Researcher: The target is hydrogenase 2 maturation protease, from bacteria: MTGGLLVAGIGNLFLGDDGFGPEVVRRLVADPGPPLPPGVRVVDYGIRGMHLAYDLLDGYDALVLVDACPGGGAPGELTVLEVGPDDLGTGEFDAHGMNPVSVLANLGQLGGTLPLTHVVGCTPAGVEEGIGLSEAVAAAVPEAVAEVRALVRRLTAAGPAPRTPTQEPAPARTRRS

The starting design is a 63-residue minibinder: MDERIRKLIRRMLKLQKEFEDEEEFMELLEELREEYENGNKEEFIEKFEKIVEKFEEKLKRRR

Where does it sit?

Modeller: Mostly against target loops: Asn12 to Leu15, Ile47 and Arg48, and Glu129 to Ile131, with target Arg26 and Asp44 nearby. All structures and outcomes here are computed, not measured.

Researcher: The first candidate carries the binder replacements Met1→Gln/Met26→His/Lys47→Leu. Met1 touches target Gly130, Met26 meets target Arg48, and Lys47 has no stable contact. Upgrade or downgrade?

Modeller: A predicted upgrade, and it becomes the baseline. His26 hydrogen-bonds to target Arg48 and the backbone of target Asp44. Gln1 and Leu47 make no lasting contact, so histidine is the likeliest contributor, though it is not isolated.

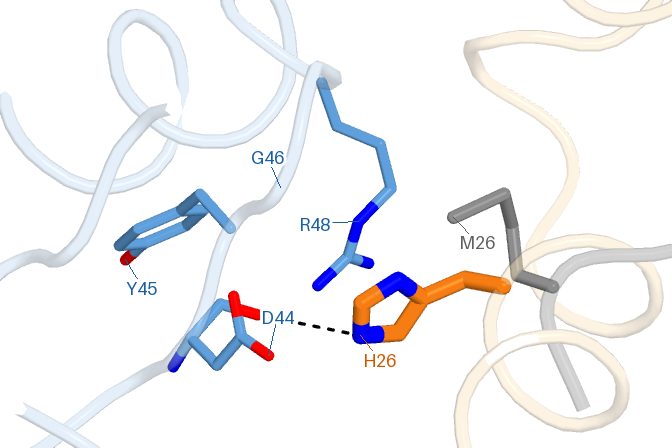
Met26→His near target Asp44 and Arg48, with the old side chain gray, the new one orange and target residues blue. These views use one predicted model apiece and draw its polar contacts as dashes; only those that persist from model to model count as bonds in the text.

Researcher: Binder Leu13 rests on target Leu15 and Glu129. Gain, loss or no change from Leu13→Arg?

Modeller: A predicted loss. Arginine keeps both contacts and adds a salt bridge to target Glu129, which probably fails to repay placing a charge beside hydrophobic residues.

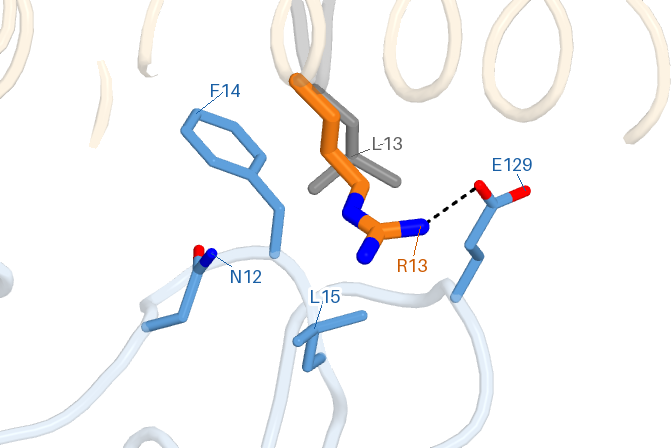
Leu13→Arg beside target Phe14, Leu15 and Glu129.

Researcher: Is Gln1→Met/Leu29→Phe/Phe44→Tyr likely to hurt? Gln1 is free, Leu29 touches target Phe14, and Phe44 touches target Ile131.

Modeller: Yes, badly, in the prediction. Phe29 still meets target Phe14, but binder Gln16 and Leu32 lose it, and Tyr44 only grazes target Ile131. The larger side chains may disturb a close fit.

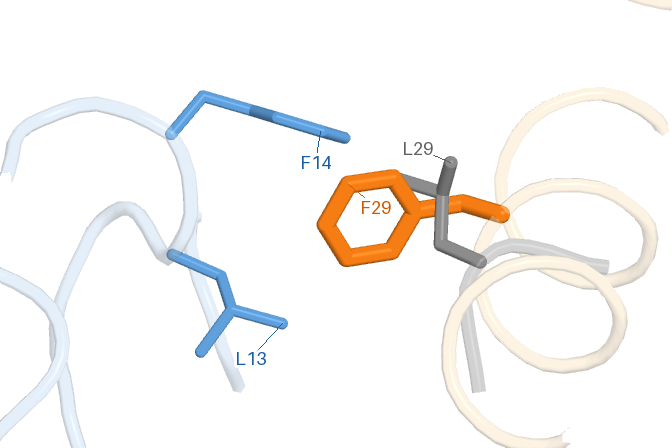
Leu29→Phe beside target Leu13 and Phe14.

Researcher: How does Arg10→Phe/Leu13→Gln/Gln16→Ile/Leu29→Tyr alter recognition? Binder Arg10 and Leu13 contact target Glu129, Gln16 hydrogen-bonds to target Asn12, and Leu29 meets target Phe14.

Modeller: Predicted recognition worsens sharply. No reliable pose emerges, so the new contacts cannot be read or any one replacement blamed.

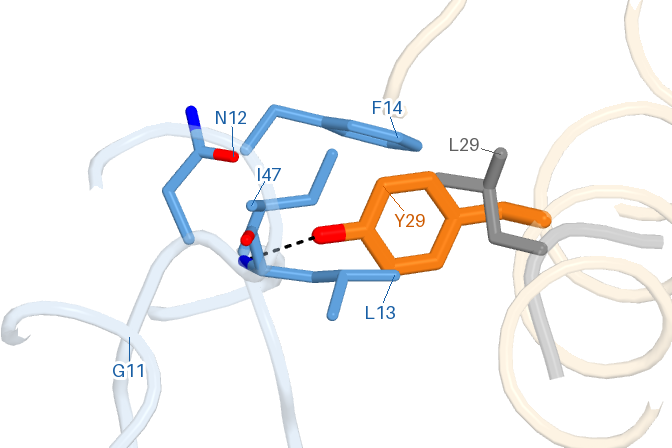
Leu29→Tyr near target Leu13, Phe14 and Ile47.

Researcher: Binder Arg6 only brushes target Glu129. Is Arg6→Met an upgrade or a downgrade?

Modeller: A predicted upgrade, and the new baseline. Methionine settles against target Glu129, perhaps because its flexible, nonpolar chain suits the glutamate's hydrocarbon stem.

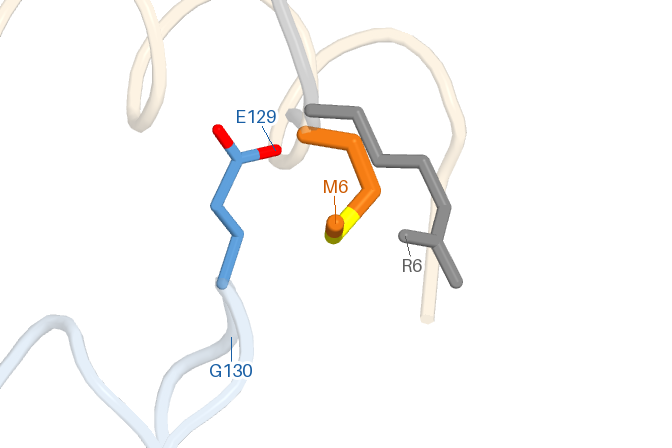
Arg6→Met beside target Glu129 and Gly130.

Researcher: Gain or loss from Glu20→Val/Glu30→Leu/Glu34→Asp/Tyr36→Arg? Glu20 touches target Ile47 and Tyr36 target Ile131, while the other two have no stable contact.

Modeller: A predicted gain, so all four carry forward. Val20 reaches target Ile47 and Arg48, Leu30 lies against target Asp44, Asp34 skims target Arg26, and Arg36 keeps target Ile131. The added nonpolar packing plausibly helps, but the credit is shared.

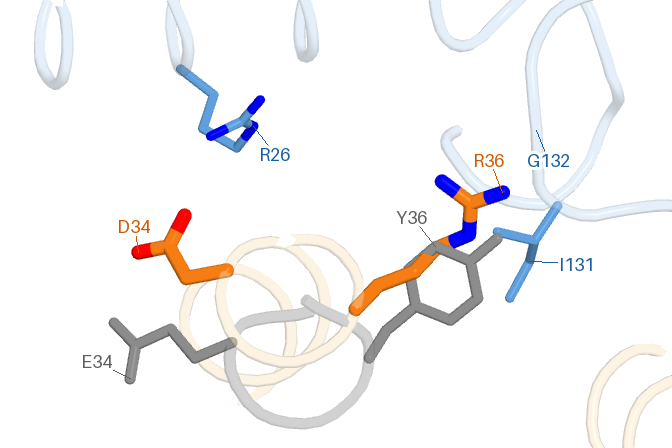
Tyr36→Arg and Glu34→Asp with target Arg26, Ile131 and Gly132.

Researcher: Would Val20→Gly/His26→Met/Asp34→Glu/Arg36→Tyr hurt? Val20 and His26 flank target Arg48, Asp34 skims target Arg26, and Arg36 touches target Ile131.

Modeller: Yes, it is predicted to. Gly20 hardly reaches the target, and Met26 lacks histidine's hydrogen bonds. Contacts at binder positions 34 and 36 are similar, so the weaker hold around target Arg48 is the likelier cause.

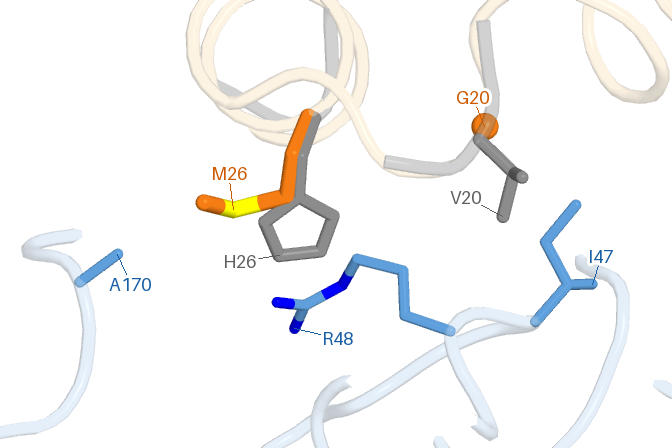
His26→Met and Val20→Gly near target Ile47 and Arg48, with the old binder laid onto the new pose.

Researcher: In this baseline, binder Leu13 touches target Phe14, Leu15 and Glu129. How does Leu13→Arg alter recognition here?

Modeller: Predicted recognition worsens. Arginine again keeps the contacts and pairs with target Glu129, suggesting that nonpolar character matters more here than an ion pair.

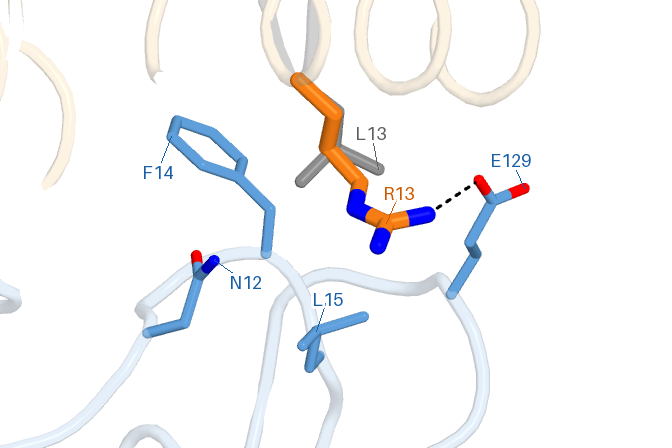
Leu13→Arg among target Phe14, Leu15 and Glu129.

Researcher: Is Leu13→Arg/Glu23→Asp/Leu32→Phe an upgrade or a downgrade? Binder Leu13 sits as before, Glu23 has no stable contact, and Leu32 touches target Phe14.

Modeller: A predicted downgrade. Arg13 and Asp23 form salt bridges with target Glu129 and Arg48 respectively, and Phe32 spreads onto target Leu13 and Ile131. These additions apparently cannot offset Arg13, though the other replacements may have costs too.

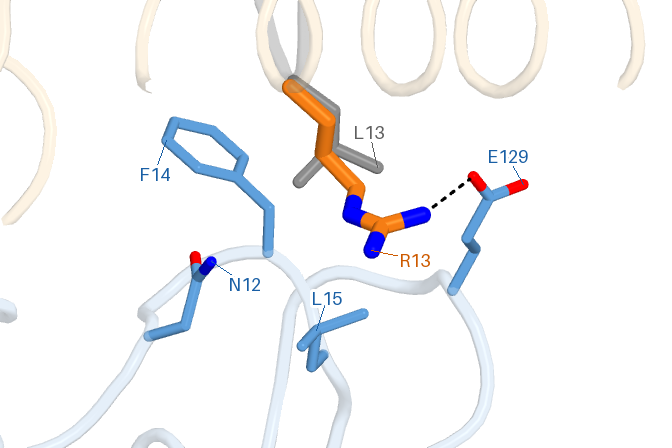
Leu13→Arg near target Asn12, Phe14, Leu15 and Glu129.

Researcher: Gain or loss from Ile9→Val/Gln16→Asn/Leu30→Gln/Arg36→Leu? Ile9 and Arg36 touch target Ile131, Gln16 hydrogen-bonds to target Asn12, and Leu30 meets target Asp44.

Modeller: A predicted loss. Val9 and Leu36 keep their contacts, and Gln30 hydrogen-bonds to target Asp44. The shorter Asn16 loses its hydrogen bond and most of its packing, which may be the main cost.

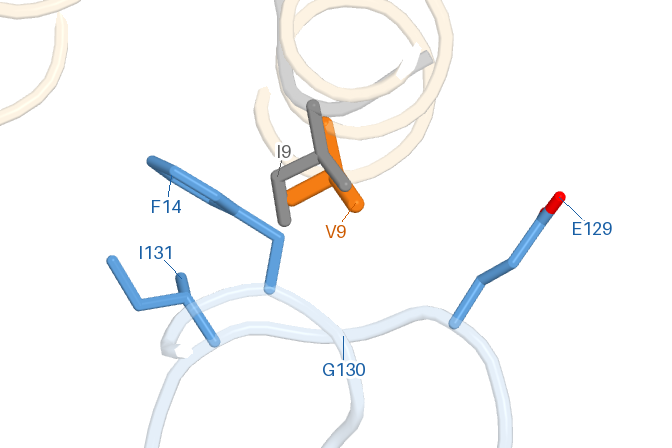
Ile9→Val beside target Phe14, Gly130 and Ile131.

Researcher: Binder Arg33 touches target Leu13 and Arg26 and pairs with target Asp44, while binder Asp34 skims target Arg26. Is Arg33→Tyr/Asp34→Leu likely to hurt?

Modeller: Yes, in the prediction. Tyr33 hydrogen-bonds to target Glu23 and Leu34 meets target Arg26, but binder His26 loses its bond to the target backbone and binder Gln16 leaves target Phe14. Bulk at this edge may displace more useful contacts.

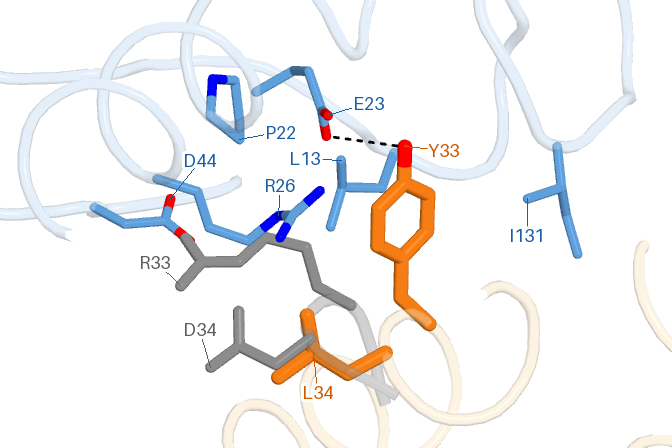
Arg33→Tyr and Asp34→Leu near target Leu13, Glu23 and Arg26.

Researcher: How does Met12→Ala/Arg33→Gln alter recognition? Met12 touches target Phe14, and Arg33 has that salt bridge to target Asp44.

Modeller: Predicted recognition is about unchanged, so the baseline stays. Ala12 still touches target Phe14, and Gln33 keeps its packing without the salt bridge. Either both original side chains are dispensable or the effects cancel.

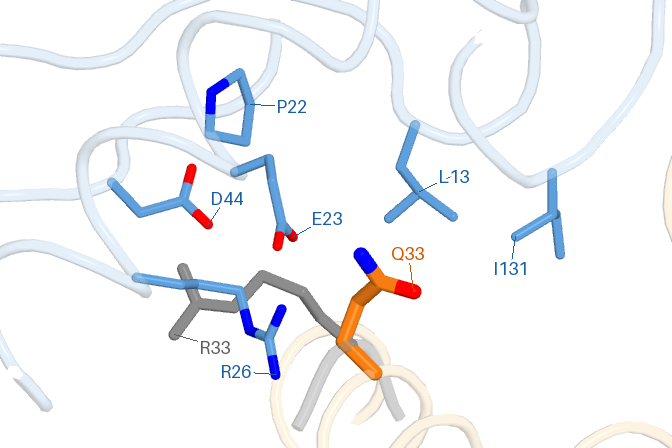
Arg33→Gln near target Leu13, Arg26 and Asp44.

Researcher: Upgrade or downgrade for Gln1→Ile/Met6→Lys/His26→Tyr/Leu32→Val? Gln1 grazes target Ile131, Met6 touches target Glu129, His26 bonds to target Asp44 and Arg48, and Leu32 meets target Phe14.

Modeller: A large predicted downgrade. Lys6 loses contact, and Tyr26 hydrogen-bonds to target Asp44 but no longer to target Arg48. Binder Leu13, Gln16 and Leu30 also shed contacts, so the damage looks distributed.

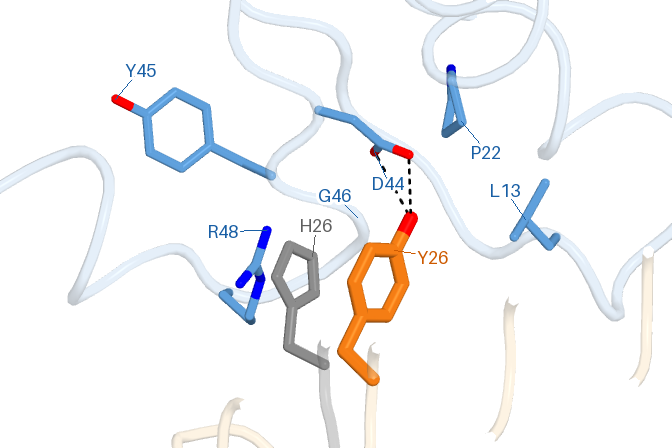
His26→Tyr beside target Asp44, Gly46 and Arg48.

Researcher: Gain or loss from Leu13→Gln/Glu37→Asp? Binder Leu13 covers target Phe14, Leu15 and Glu129, and Glu37 pairs with target Arg26.

Modeller: A large predicted loss. Asp37 preserves the salt bridge, whereas Gln13 trades its packing for a hydrogen bond to target Glu129. That makes Gln13 the likelier cause.

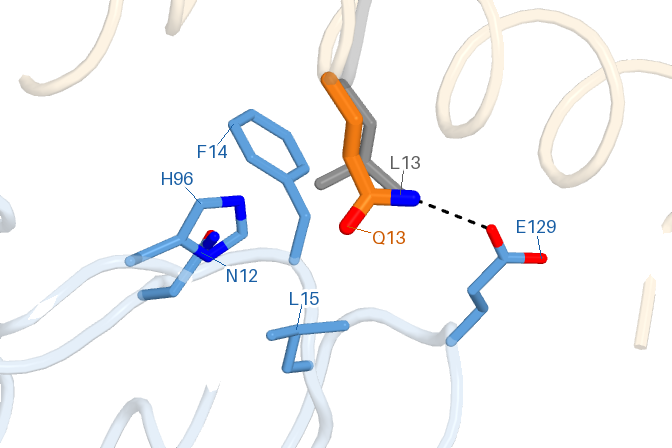
Leu13→Gln near target Phe14, Leu15 and Glu129.

Researcher: Would His26→Tyr/Arg36→Asn/Phe48→Val hurt? His26 bonds to target Asp44 and Arg48, Arg36 touches target Ile131, and Phe48 touches target Phe14 and Ile131.

Modeller: Yes, it is predicted to hurt severely. Tyr26 makes no hydrogen bonds to the target, Asn36 scarcely reaches target Ile131, and Val48 loses contact. Both the polar and hydrophobic anchors seem to suffer.

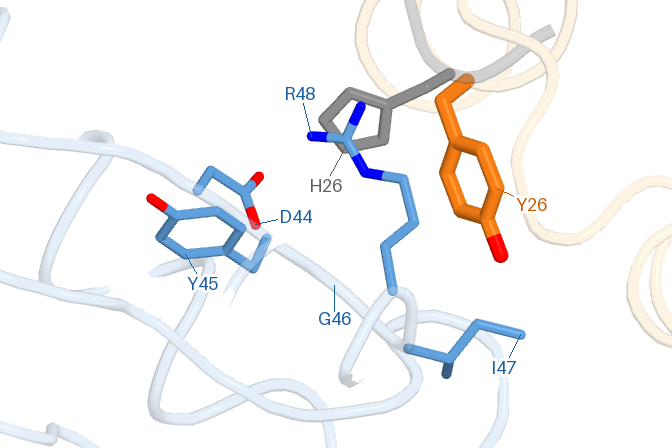
His26→Tyr near target Asp44, Tyr45 and Arg48.

Researcher: Binder Leu32 lies against target Phe14. How does Leu32→Gln alter recognition?

Modeller: Predicted recognition worsens. Glutamine still touches the ring, but binder Leu30 and Phe44 lose their contacts. A polar amide probably fits poorly in this hydrophobic cluster.

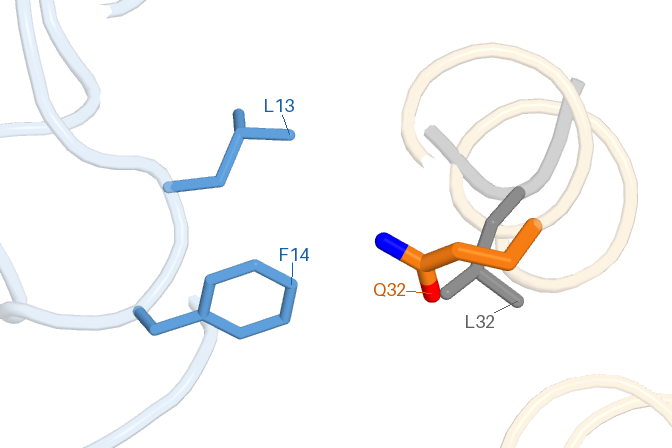
Leu32→Gln beside target Leu13 and Phe14.

Researcher: Is Leu13→Glu an upgrade or a downgrade, given the leucine's contacts with target Phe14, Leu15 and Glu129?

Modeller: A large predicted downgrade. Glu13 loses both hydrophobic partners and sits close to target Glu129. Like-charge repulsion probably compounds the lost packing.

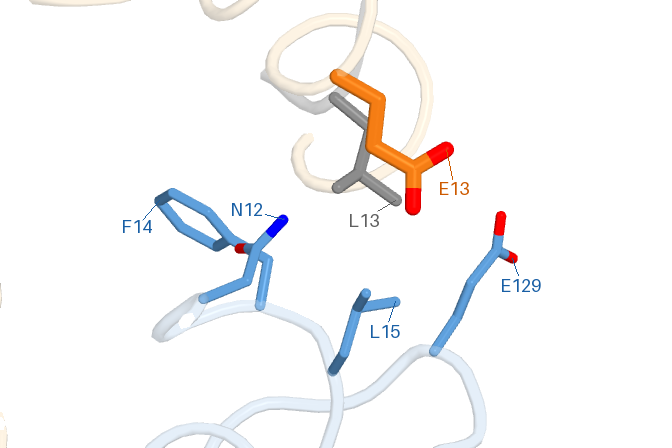
Leu13→Glu near target Phe14, Leu15 and Glu129.

Researcher: Gain or loss from Arg33→Ala/Glu37→Ala? Arg33 pairs with target Asp44 and touches target Arg26. Glu37 pairs with target Arg26 but lies near target Glu23.

Modeller: A predicted gain, and the new baseline. Both alanines only skim the target, and both salt bridges disappear. The contacts do not clearly explain the result, though each old side chain also sat near a like charge, and alanine favors helices.

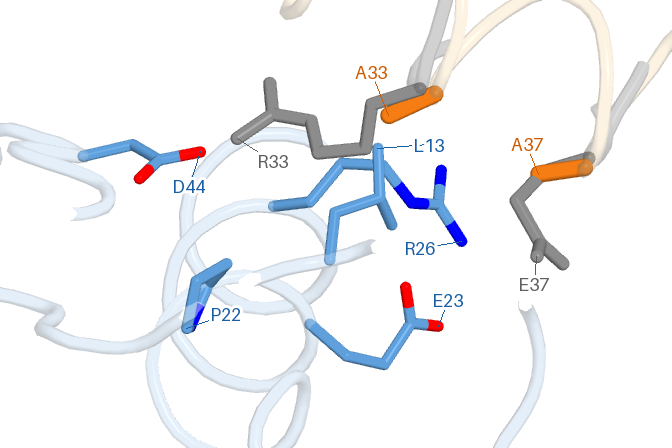
Arg33→Ala and Glu37→Ala near target Glu23, Arg26 and Asp44.

Researcher: Which design is best overall?

Modeller: That one, with a confidently modelled interface and far better predicted binding than the start. It carries Gln1, Met6, Val20, His26, Leu30, Ala33, Asp34, Arg36, Ala37 and Leu47: QDERIMKLIRRMLKLQKEFVDEEEFHELLLELADERANGNKEEFIELFEKIVEKFEEKLKRRR

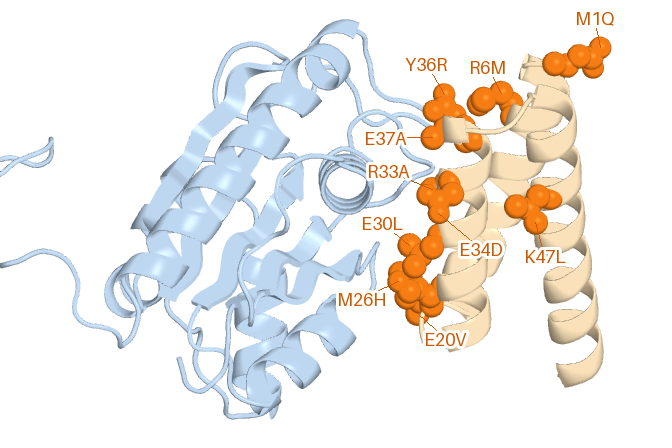
The final complex, with the target pale blue, the binder pale orange and side chains that differ from the start as orange spheres.

Researcher: What does this target want from a binder?

Modeller: The predictions favor a hydrophobic cradle for target Phe14 and Ile131, built from binder Ile9, Met12, Leu13, Leu29, Leu32, Phe44 and Phe48. The evidence is clearest for leucine at 13 and 32 and, nearby, for methionine over arginine at 6.

Around that core, they favor binder Gln16 reaching target Asn12, His26 bonding to target Asp44 and Arg48, nonpolar Val20 and Leu30, and a long side chain at 36 against target Ile131. Small residues suit binder positions 33 and 37. These preferences all come from combined replacements, so they are less certain.

The predictions argue against charged or polar residues at binder position 13 and a polar one at 32. More tentatively, they disfavor aromatic rings at 26 and 29 and a smaller side chain at 48. They also caution against adding salt bridges at the expense of hydrophobic packing.